Interviewer: The target is an IS200/IS605 family transposase from Bacteroidota.

Target sequence: MSYVKIWVHIVWATKRRQRTLTAGVRRELISHIKHNARQKRIVLDCLNGHDDHLHALIRPQPEQSISKVVQLLKGESAHWANEQKTIPHKLEWAKGYFAISVSESGVKQIRAYIAKQEEHHQRKTFAQEYTEFIDRFGFVRIADEAGTPV

Starting binder: DDDDWQEVLFVFDVDDFTPEEVEDLARDLYNELRHEFSPDGLRFRIVAEEEDGDHFLYVFFARTPHFSNSSFARLFEAIIDFMEDYQDELEAAR

Computed backbone of the complex, before any changes:
């Protein structure tokens, strides 16, 4: 590859896994986060989720840290949602998020997995769903020093 | 292969924590994860970093072939619950 593409799968949840992301709320929120990403020149390939969590596939630019990208999207989304009259409950995210780097060969499968999040309506926690996903798609090697594993 | 490390990163924003509170959090989280998951073979590191004036706590997990899927599911739930409880307790003390 003549330049490095770094793909990252990000997962974050509502505070206490509250099921505040009902279908209508989730649709409005996802649309807003996608718009915000475009405004900030963040490559957000796909974004979907369920009642208590969101999955994002991002491709950060070389100058963008994963932590700052997620801060800009996740943090802003809660502020925006809480200003909307059409969203009746206060949205709070759990502190933190999970990140796994994605090989180029795995991007298509992760994209499909994220697109079908509404079809994963079983009584599974997001951790259980994510564990099953990890079993199917594998992982990257350990990063050397402190920082983002990519 | 014992050297096939798989790594998951958990990131926690600690901008609203003092340096002493970050140190306490990192120590308490380390002890919690070691206590709960050492029998399961969990390998992990905790690192504090600053990026452009913002502060983060990183938890790197290595998932080995011997760390089961059920243990990993427990890990996800445990770290989220720990961090939410820790934040709630810290805010209540202020």
């Amino acid at each position: 590859m003549s330049y490095v593409k770094i793909w990252v799968h990000i997962v974050w949840a509502t505070k206490r896994r509250q099921r505040t992301l009902t279908a209508g709320v989730r649709r409005e929120l996802i649309s807003h986060i996608k718009h915000n990403a475009r405004q900030k020149r963040i490559v957000l390939d796909c974004l979907n989720g369920h009642d208590d969590h969101l999955h994002a596939l991002i491709r950060p630019q070389p100058e963008q840290s994963i932590s700052k990208v997620v801060q800009l999207l996740k943090g802003e989304s809660a502020h925006w949602a809480n200003e909307q009259k059409t969203i009746p409950h206060k949205l709070e995210w759990a502190k933190g998020y999970f990140a796994i780097s994605v090989s180029e060969s795995g991007v298509k499968q992760i994209r499909a997995y994220i697109a079908k999040q509404e079809e994963h309506h079983q009584r599974k926690t997001f951790a259980q769903e994510y564990t099953e996903f990890i079993d199917r798609f594998g992982f990257v090697r350990i990063a050397d020093e402190a920082g983002t594993p990519v | 292969d014992d050297d096939d490390w798989q790594e998951v990163l958990f990131v926690f924003d600690v901008d609203d924590f003092t340096p002493e509170e970050v140190e306490d959090l990192a120590r308490d989280l380390y002890n919690e994860l070691r206590h709960e998951f050492s029998p399961d073979g969990l390998r992990f590191r905790i690192v504090a970093e600053e990026e452009d004036g913002d502060h983060f706590l990183y938890v790197f997990f290595a998932r080995t072939p011997h760390f089961s899927n059920s243990s990993f599911a427990r890990l996800f739930e445990a770290i989220i619950d720990f961090m939410e409880d820790y934040q709630d307790e810290l805010e209540a003390a202020r």

Designer: Every structure and binding effect described here is a computed prediction, with nothing measured.

Interviewer: What does the first step, F10M/D85N in the binder, do?

Designer: It is predicted to impair binding. On the binder's first strand, F10 lies across target G96, Y97 and F98, whereas methionine reaches only F98. On its second helix, D85 trades a salt bridge with target R16 for a neutral hydrogen bond. Either loss could matter, and the starting binder remains the working design.

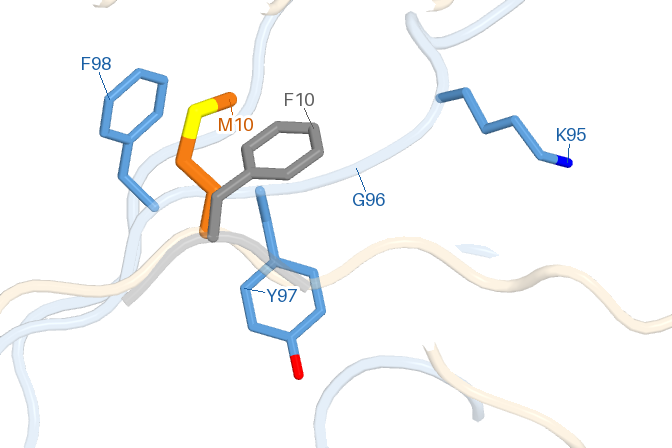
F10M beside target G96, Y97 and F98, with the old side chain gray, the new one orange and target residues blue. Dashes in these pictures mark polar contacts in a single prediction; a bond that most other predictions lack is treated as absent in the text.

Interviewer: And W5E/I80L?

Designer: The modelled interface improves, so this becomes the working design. On the second helix, leucine keeps isoleucine's contacts with target F98 and F126 and adds R17, perhaps because it branches farther from the backbone. In a binder loop, W5 has no consistent partner and E5 only grazes target S101.

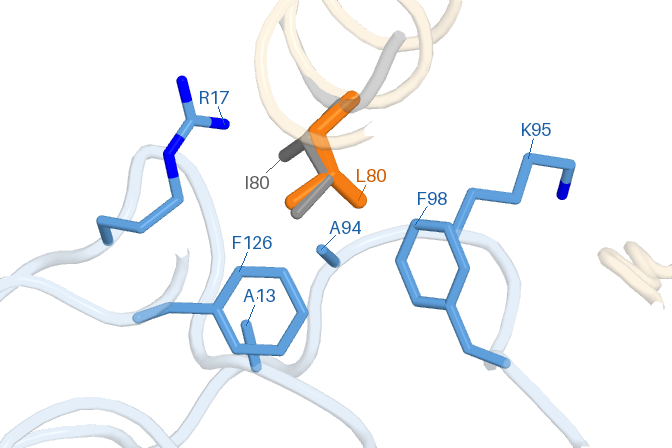
I80L with target R17, F98 and F126.

Interviewer: What about D4A/L80I?

Designer: Predicted affinity decreases, and both mutations are dropped. Restoring isoleucine gives up target R17, while A4, in the loop, just brushes target A143. The binder also shifts, and its V8, R63 and F72 leave target F139. This supports leucine at 80, though neither step changes it alone.

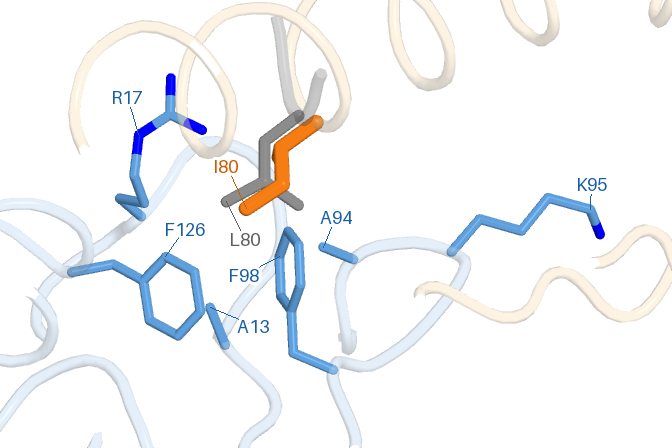
L80I with target R17, F98 and F126.

Interviewer: How does E51D/A73S fare?

Designer: Predicted binding is essentially unchanged, and the working design stays. On the second strand, the shorter D51 still hydrogen-bonds to target S65. On the second helix, S73 adds hydrogen bonding to target T131 and touches A127, but binder V8 loses target I100, possibly offsetting the gain.

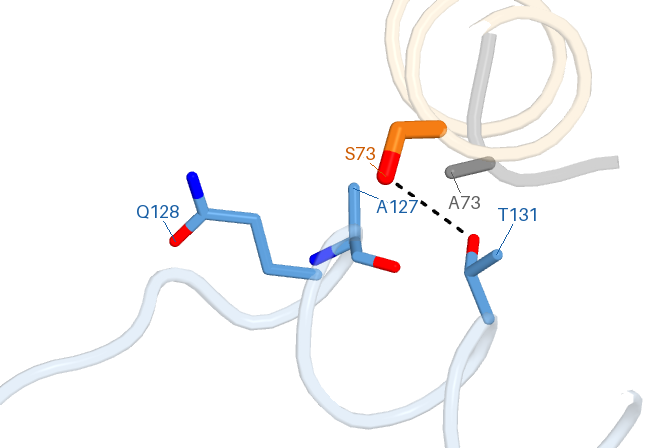
A73S with target A127 and T131.

Interviewer: What follows from N69S/F72L, both on the second helix?

Designer: This outperforms in silico and is carried forward. Serine keeps the hydrogen bond to target D135 but gives up asparagine's packing against I134 and D135. L72 rests on target T131 and I134, where phenylalanine meets F139, and binder F76 gains T131. The smaller pair may let the two helices nest more closely.

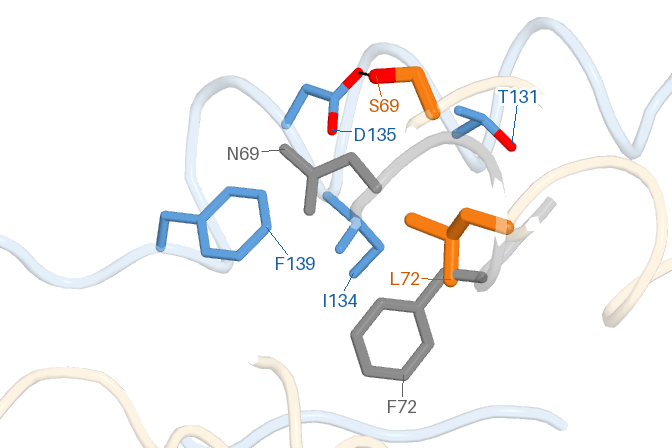
N69S and F72L with target T131, I134, D135 and F139.

Interviewer: And D3G/Y58D?

Designer: The modelled interface deteriorates sharply, so neither is kept. Loop position 3 has no lasting target contact either way. On the third strand, Y58 hydrogen-bonds to target S67 and aspartate does not; binder D13 also loses its bond to target Q71. Replacing a large ring with a short, charged group might unsettle the binder's sheet.

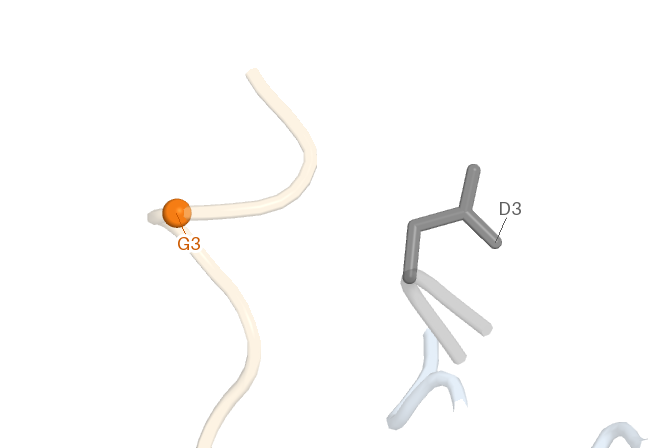
D3G, with the old binder laid onto the new pose and no target residue close enough to draw.

Interviewer: What happens with Q6F/E84W?

Designer: It is expected to be a much weaker binder and is set aside. E84, on the second helix, forms salt bridges with target R16 and R17, hydrogen-bonds to R16's backbone and touches K15 and A94. Tryptophan merely leans on R17, leaving this positive loop without a well-placed negative charge. That is a plausible cause, but F6 also loses glutamine's contact with target G138, and the binder moves.

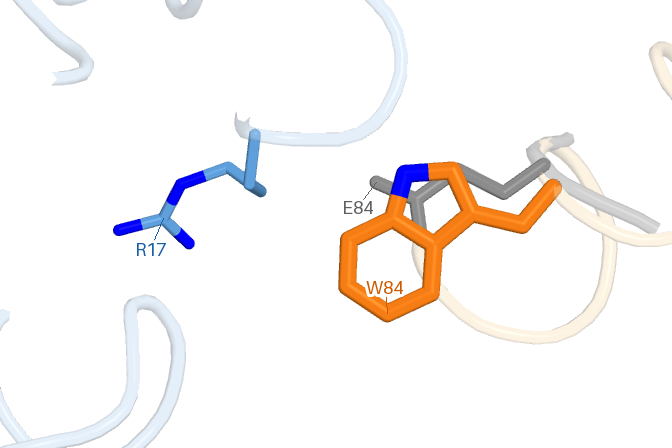
E84W with target R17, the old binder laid onto the new pose.

Interviewer: How about D1E/L80S?

Designer: Predicted affinity decreases steeply, and the working design stands. Position 1 stays clear of the target. Small, polar S80 loses target F126 and scarcely reaches R17 and F98, while binder I79 loses F98 too. A hydrophobic patch seems to be left poorly covered.

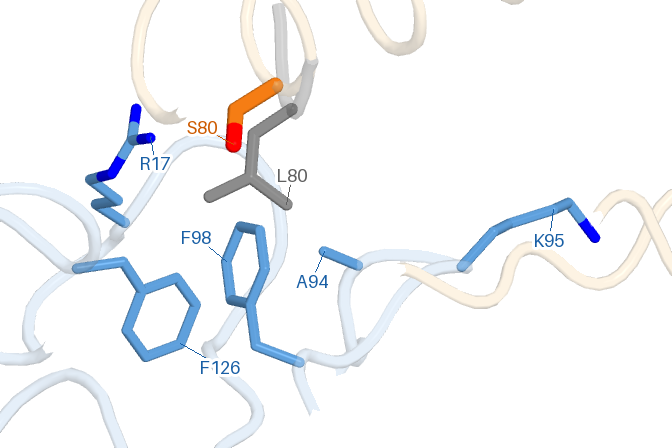
L80S with target R17, F98 and F126.

Interviewer: And F56W/L80S?

Designer: This underperforms badly in silico and is also discarded. On the third strand, W56 keeps target S67 and adds Q71, but S80 only skims target R17 and the binder shifts. Two large losses sharing L80S point toward the serine, leaving tryptophan's own effect unknown.

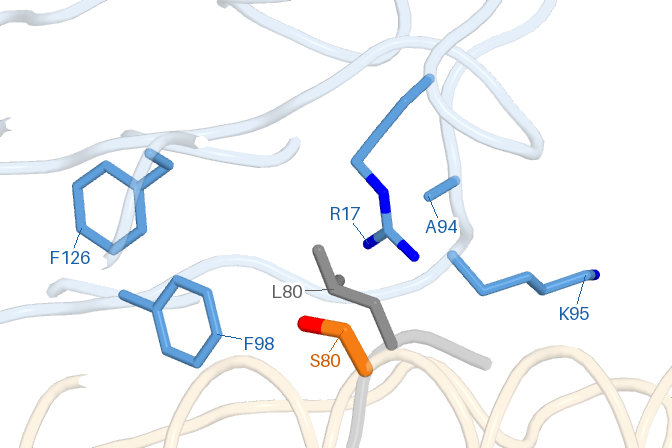
L80S with target R17, F98 and F126.

Interviewer: What does D54V/F76I do?

Designer: Predicted affinity holds about level, so nothing is adopted. V54, on the third strand, gives up a salt bridge with target K68. On the second helix, I76 retains target F98, A127 and Y130, losing T131 and I134 but gaining F126. Neither the salt bridge nor the ring appears essential.

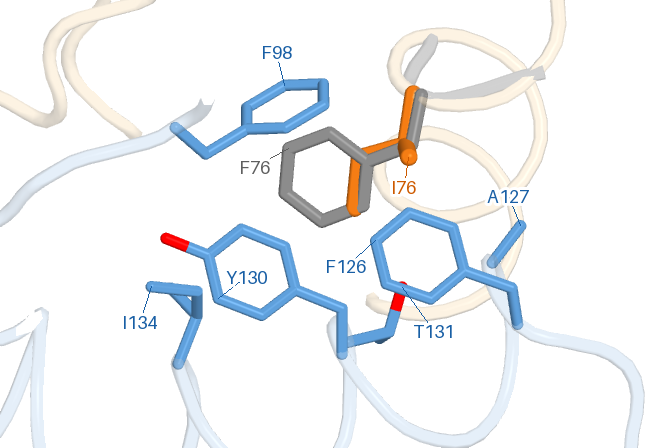
F76I with target F98, F126, A127, Y130, T131 and I134.

Interviewer: What comes of F10I/A73L?

Designer: The pair is predicted to impair binding severely and is not retained. Isoleucine only grazes target Y97, abandoning the ring's broad contact with G96 through F98. L73 touches target A127 but loses the backbone hydrogen bond to T131. The binder shifts, and its R63 leaves target D135 and F139. Lost coverage at 10 or crowding at 73 could be responsible.

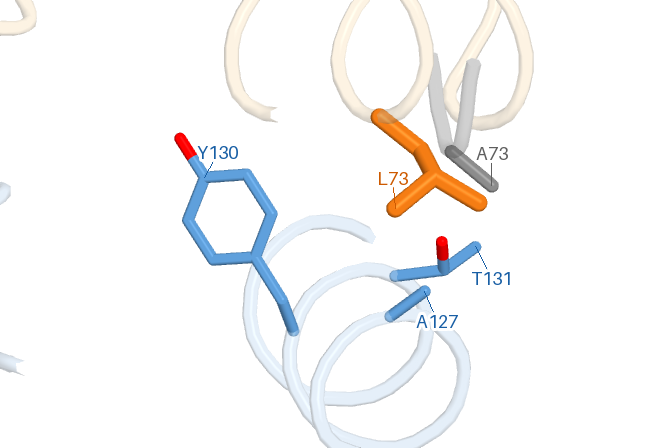
A73L with target A127, Y130 and T131.

Interviewer: And V8L/A73T?

Designer: Predicted affinity increases, making this the working design. On the first strand, the longer L8 exchanges target I134 for the aromatic Y130 and F139. T73 keeps the backbone bond to target T131, adds another hydrogen bond there and nestles against A127 and Q128. Serine bonds similarly without a net gain, so threonine's methyl group, the leucine or both may be helping.

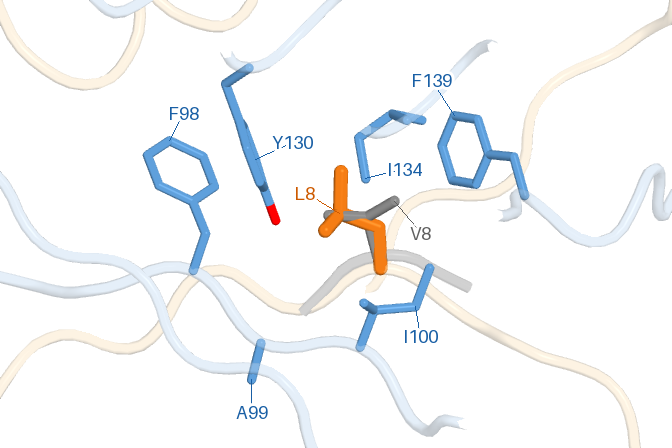
V8L with target Y130, I134 and F139.

Interviewer: How does D16E/F76L compare?

Designer: It performs about equally in silico, and the working design remains. In a binder loop, E16 loses aspartate's salt bridge with target K95. L76 keeps target F98, A127 and Y130 but not T131 or I134, while binder L8 gains F98. Again, a smaller hydrophobic residue seems adequate at 76.

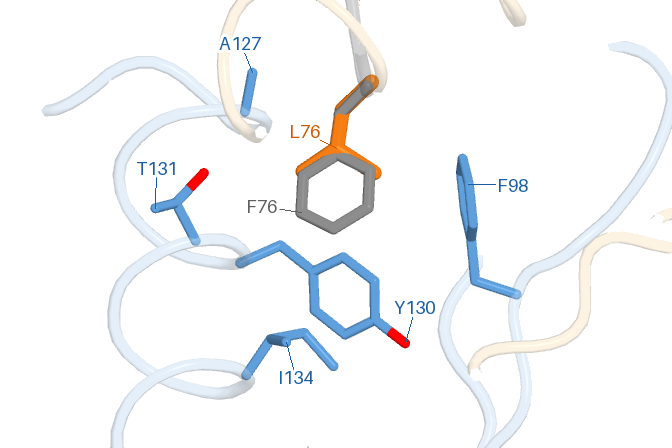
F76L with target F98, A127, Y130, T131 and I134.

Interviewer: What about L72F/D81E?

Designer: The modelled interface is neither clearly better nor worse, so both are left behind. F72 returns to target F139, leaving T131 and I134. Farther along the helix, E81 loses aspartate's salt bridge with target R17. This cautions against crediting leucine alone for the N69S/F72L gain.

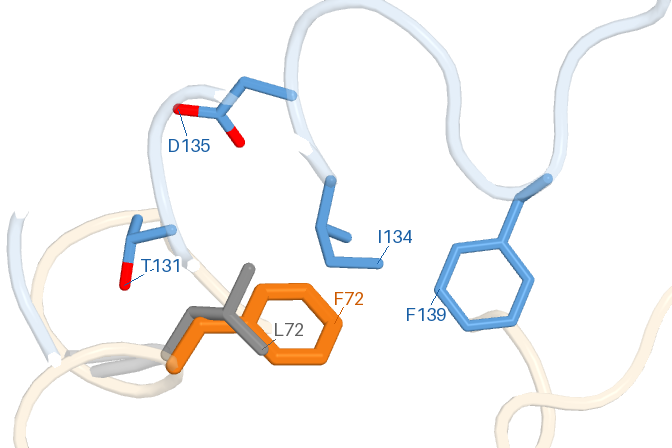
L72F with target T131, I134 and F139.

Interviewer: And D3Y/R43I?

Designer: Expected binding hardly moves, and neither is adopted. Position 3 still has no target partner, and second-strand I43 loses only arginine's faint touch on target I142. Binder F61 also leaves target F139, with no evident cost.

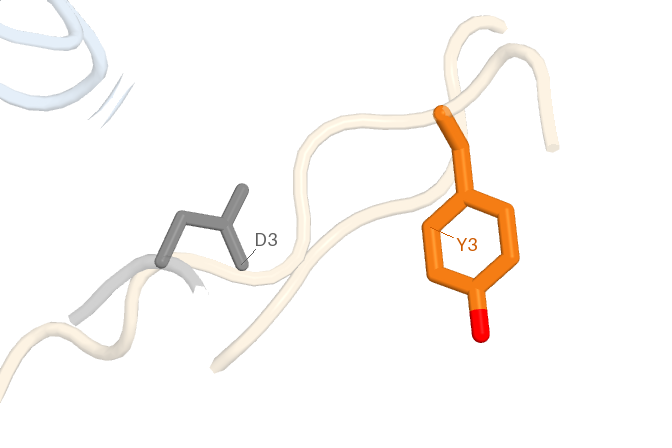
D3Y, with the old binder laid onto the new pose and no target residue near enough to draw.

Interviewer: What is the effect of F56V/F61M, both on the third strand?

Designer: Predicted affinity is much the same, so the working design stays. V56 no longer reaches target S67, and M61 only brushes target F98 and F139. Binder E51 and Y58 also lose their hydrogen bonds to target S65 and S67. The contacts don't explain why so little changes.

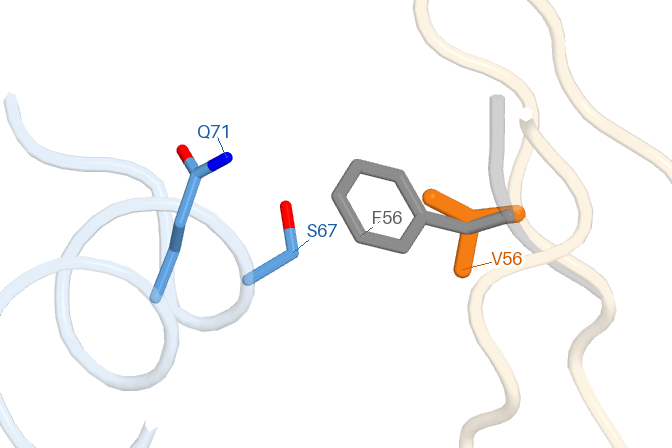
F56V with target S67 and Q71.

Interviewer: And F12L/F56L?

Designer: The two designs are comparable in silico, and these mutations are not kept. First-strand L12 still lies against target K95, and L56 against target S67, so neither contact seems to need a ring. Binder Y58 again loses its bond to target S67, suggesting that this bond alone cannot explain the D3G/Y58D result.

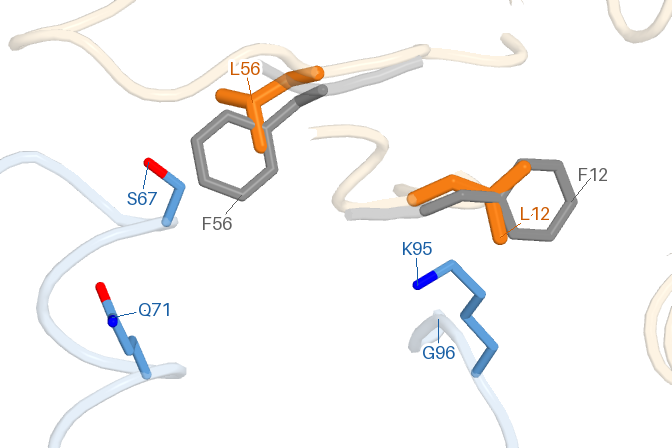
F56L and F12L with target S67, Q71, K95 and G96.

Interviewer: Which design is best overall?

Designer: The one carrying W5E/V8L/N69S/F72L/A73T/I80L. It is expected to be a much stronger binder than the start, and its interface is modelled with confidence.

Its sequence: DDDDEQELLFVFDVDDFTPEEVEDLARDLYNELRHEFSPDGLRFRIVAEEEDGDHFLYVFFARTPHFSSSSLTRLFEAILDFMEDYQDELEAAR

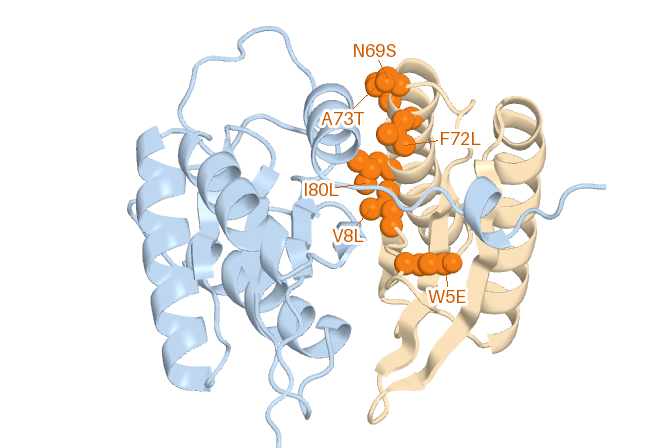
The final complex, target pale blue and binder pale orange, with side chains that differ from the start as orange spheres.

Interviewer: What does this target want from a binder?

Designer: Since mutations come in pairs, individual preferences are inferences. The predictions favor a strand pairing its backbone with target Y97 and A99 through binder V11 and L9, with phenylalanine at 10 covering target G96 through F98 and leucine at 8 meeting Y130 and F139.

On the binder's second helix, they favor leucine at 80 against target R17, F98 and F126, hydrophobic residues at 72 and 76, and small hydroxyl-bearing residues at 69 and 73 facing target D135 and T131. Acidic residues, especially E84, complement target R16 and R17. Binder positions 12, 54, 56 and 61 look more forgiving.

The predictions argue against a small polar residue at 80 and, less certainly, against losing the ring at 10, placing aspartate at 58, putting leucine at 73 or replacing the acid at 84 with a bulky aromatic.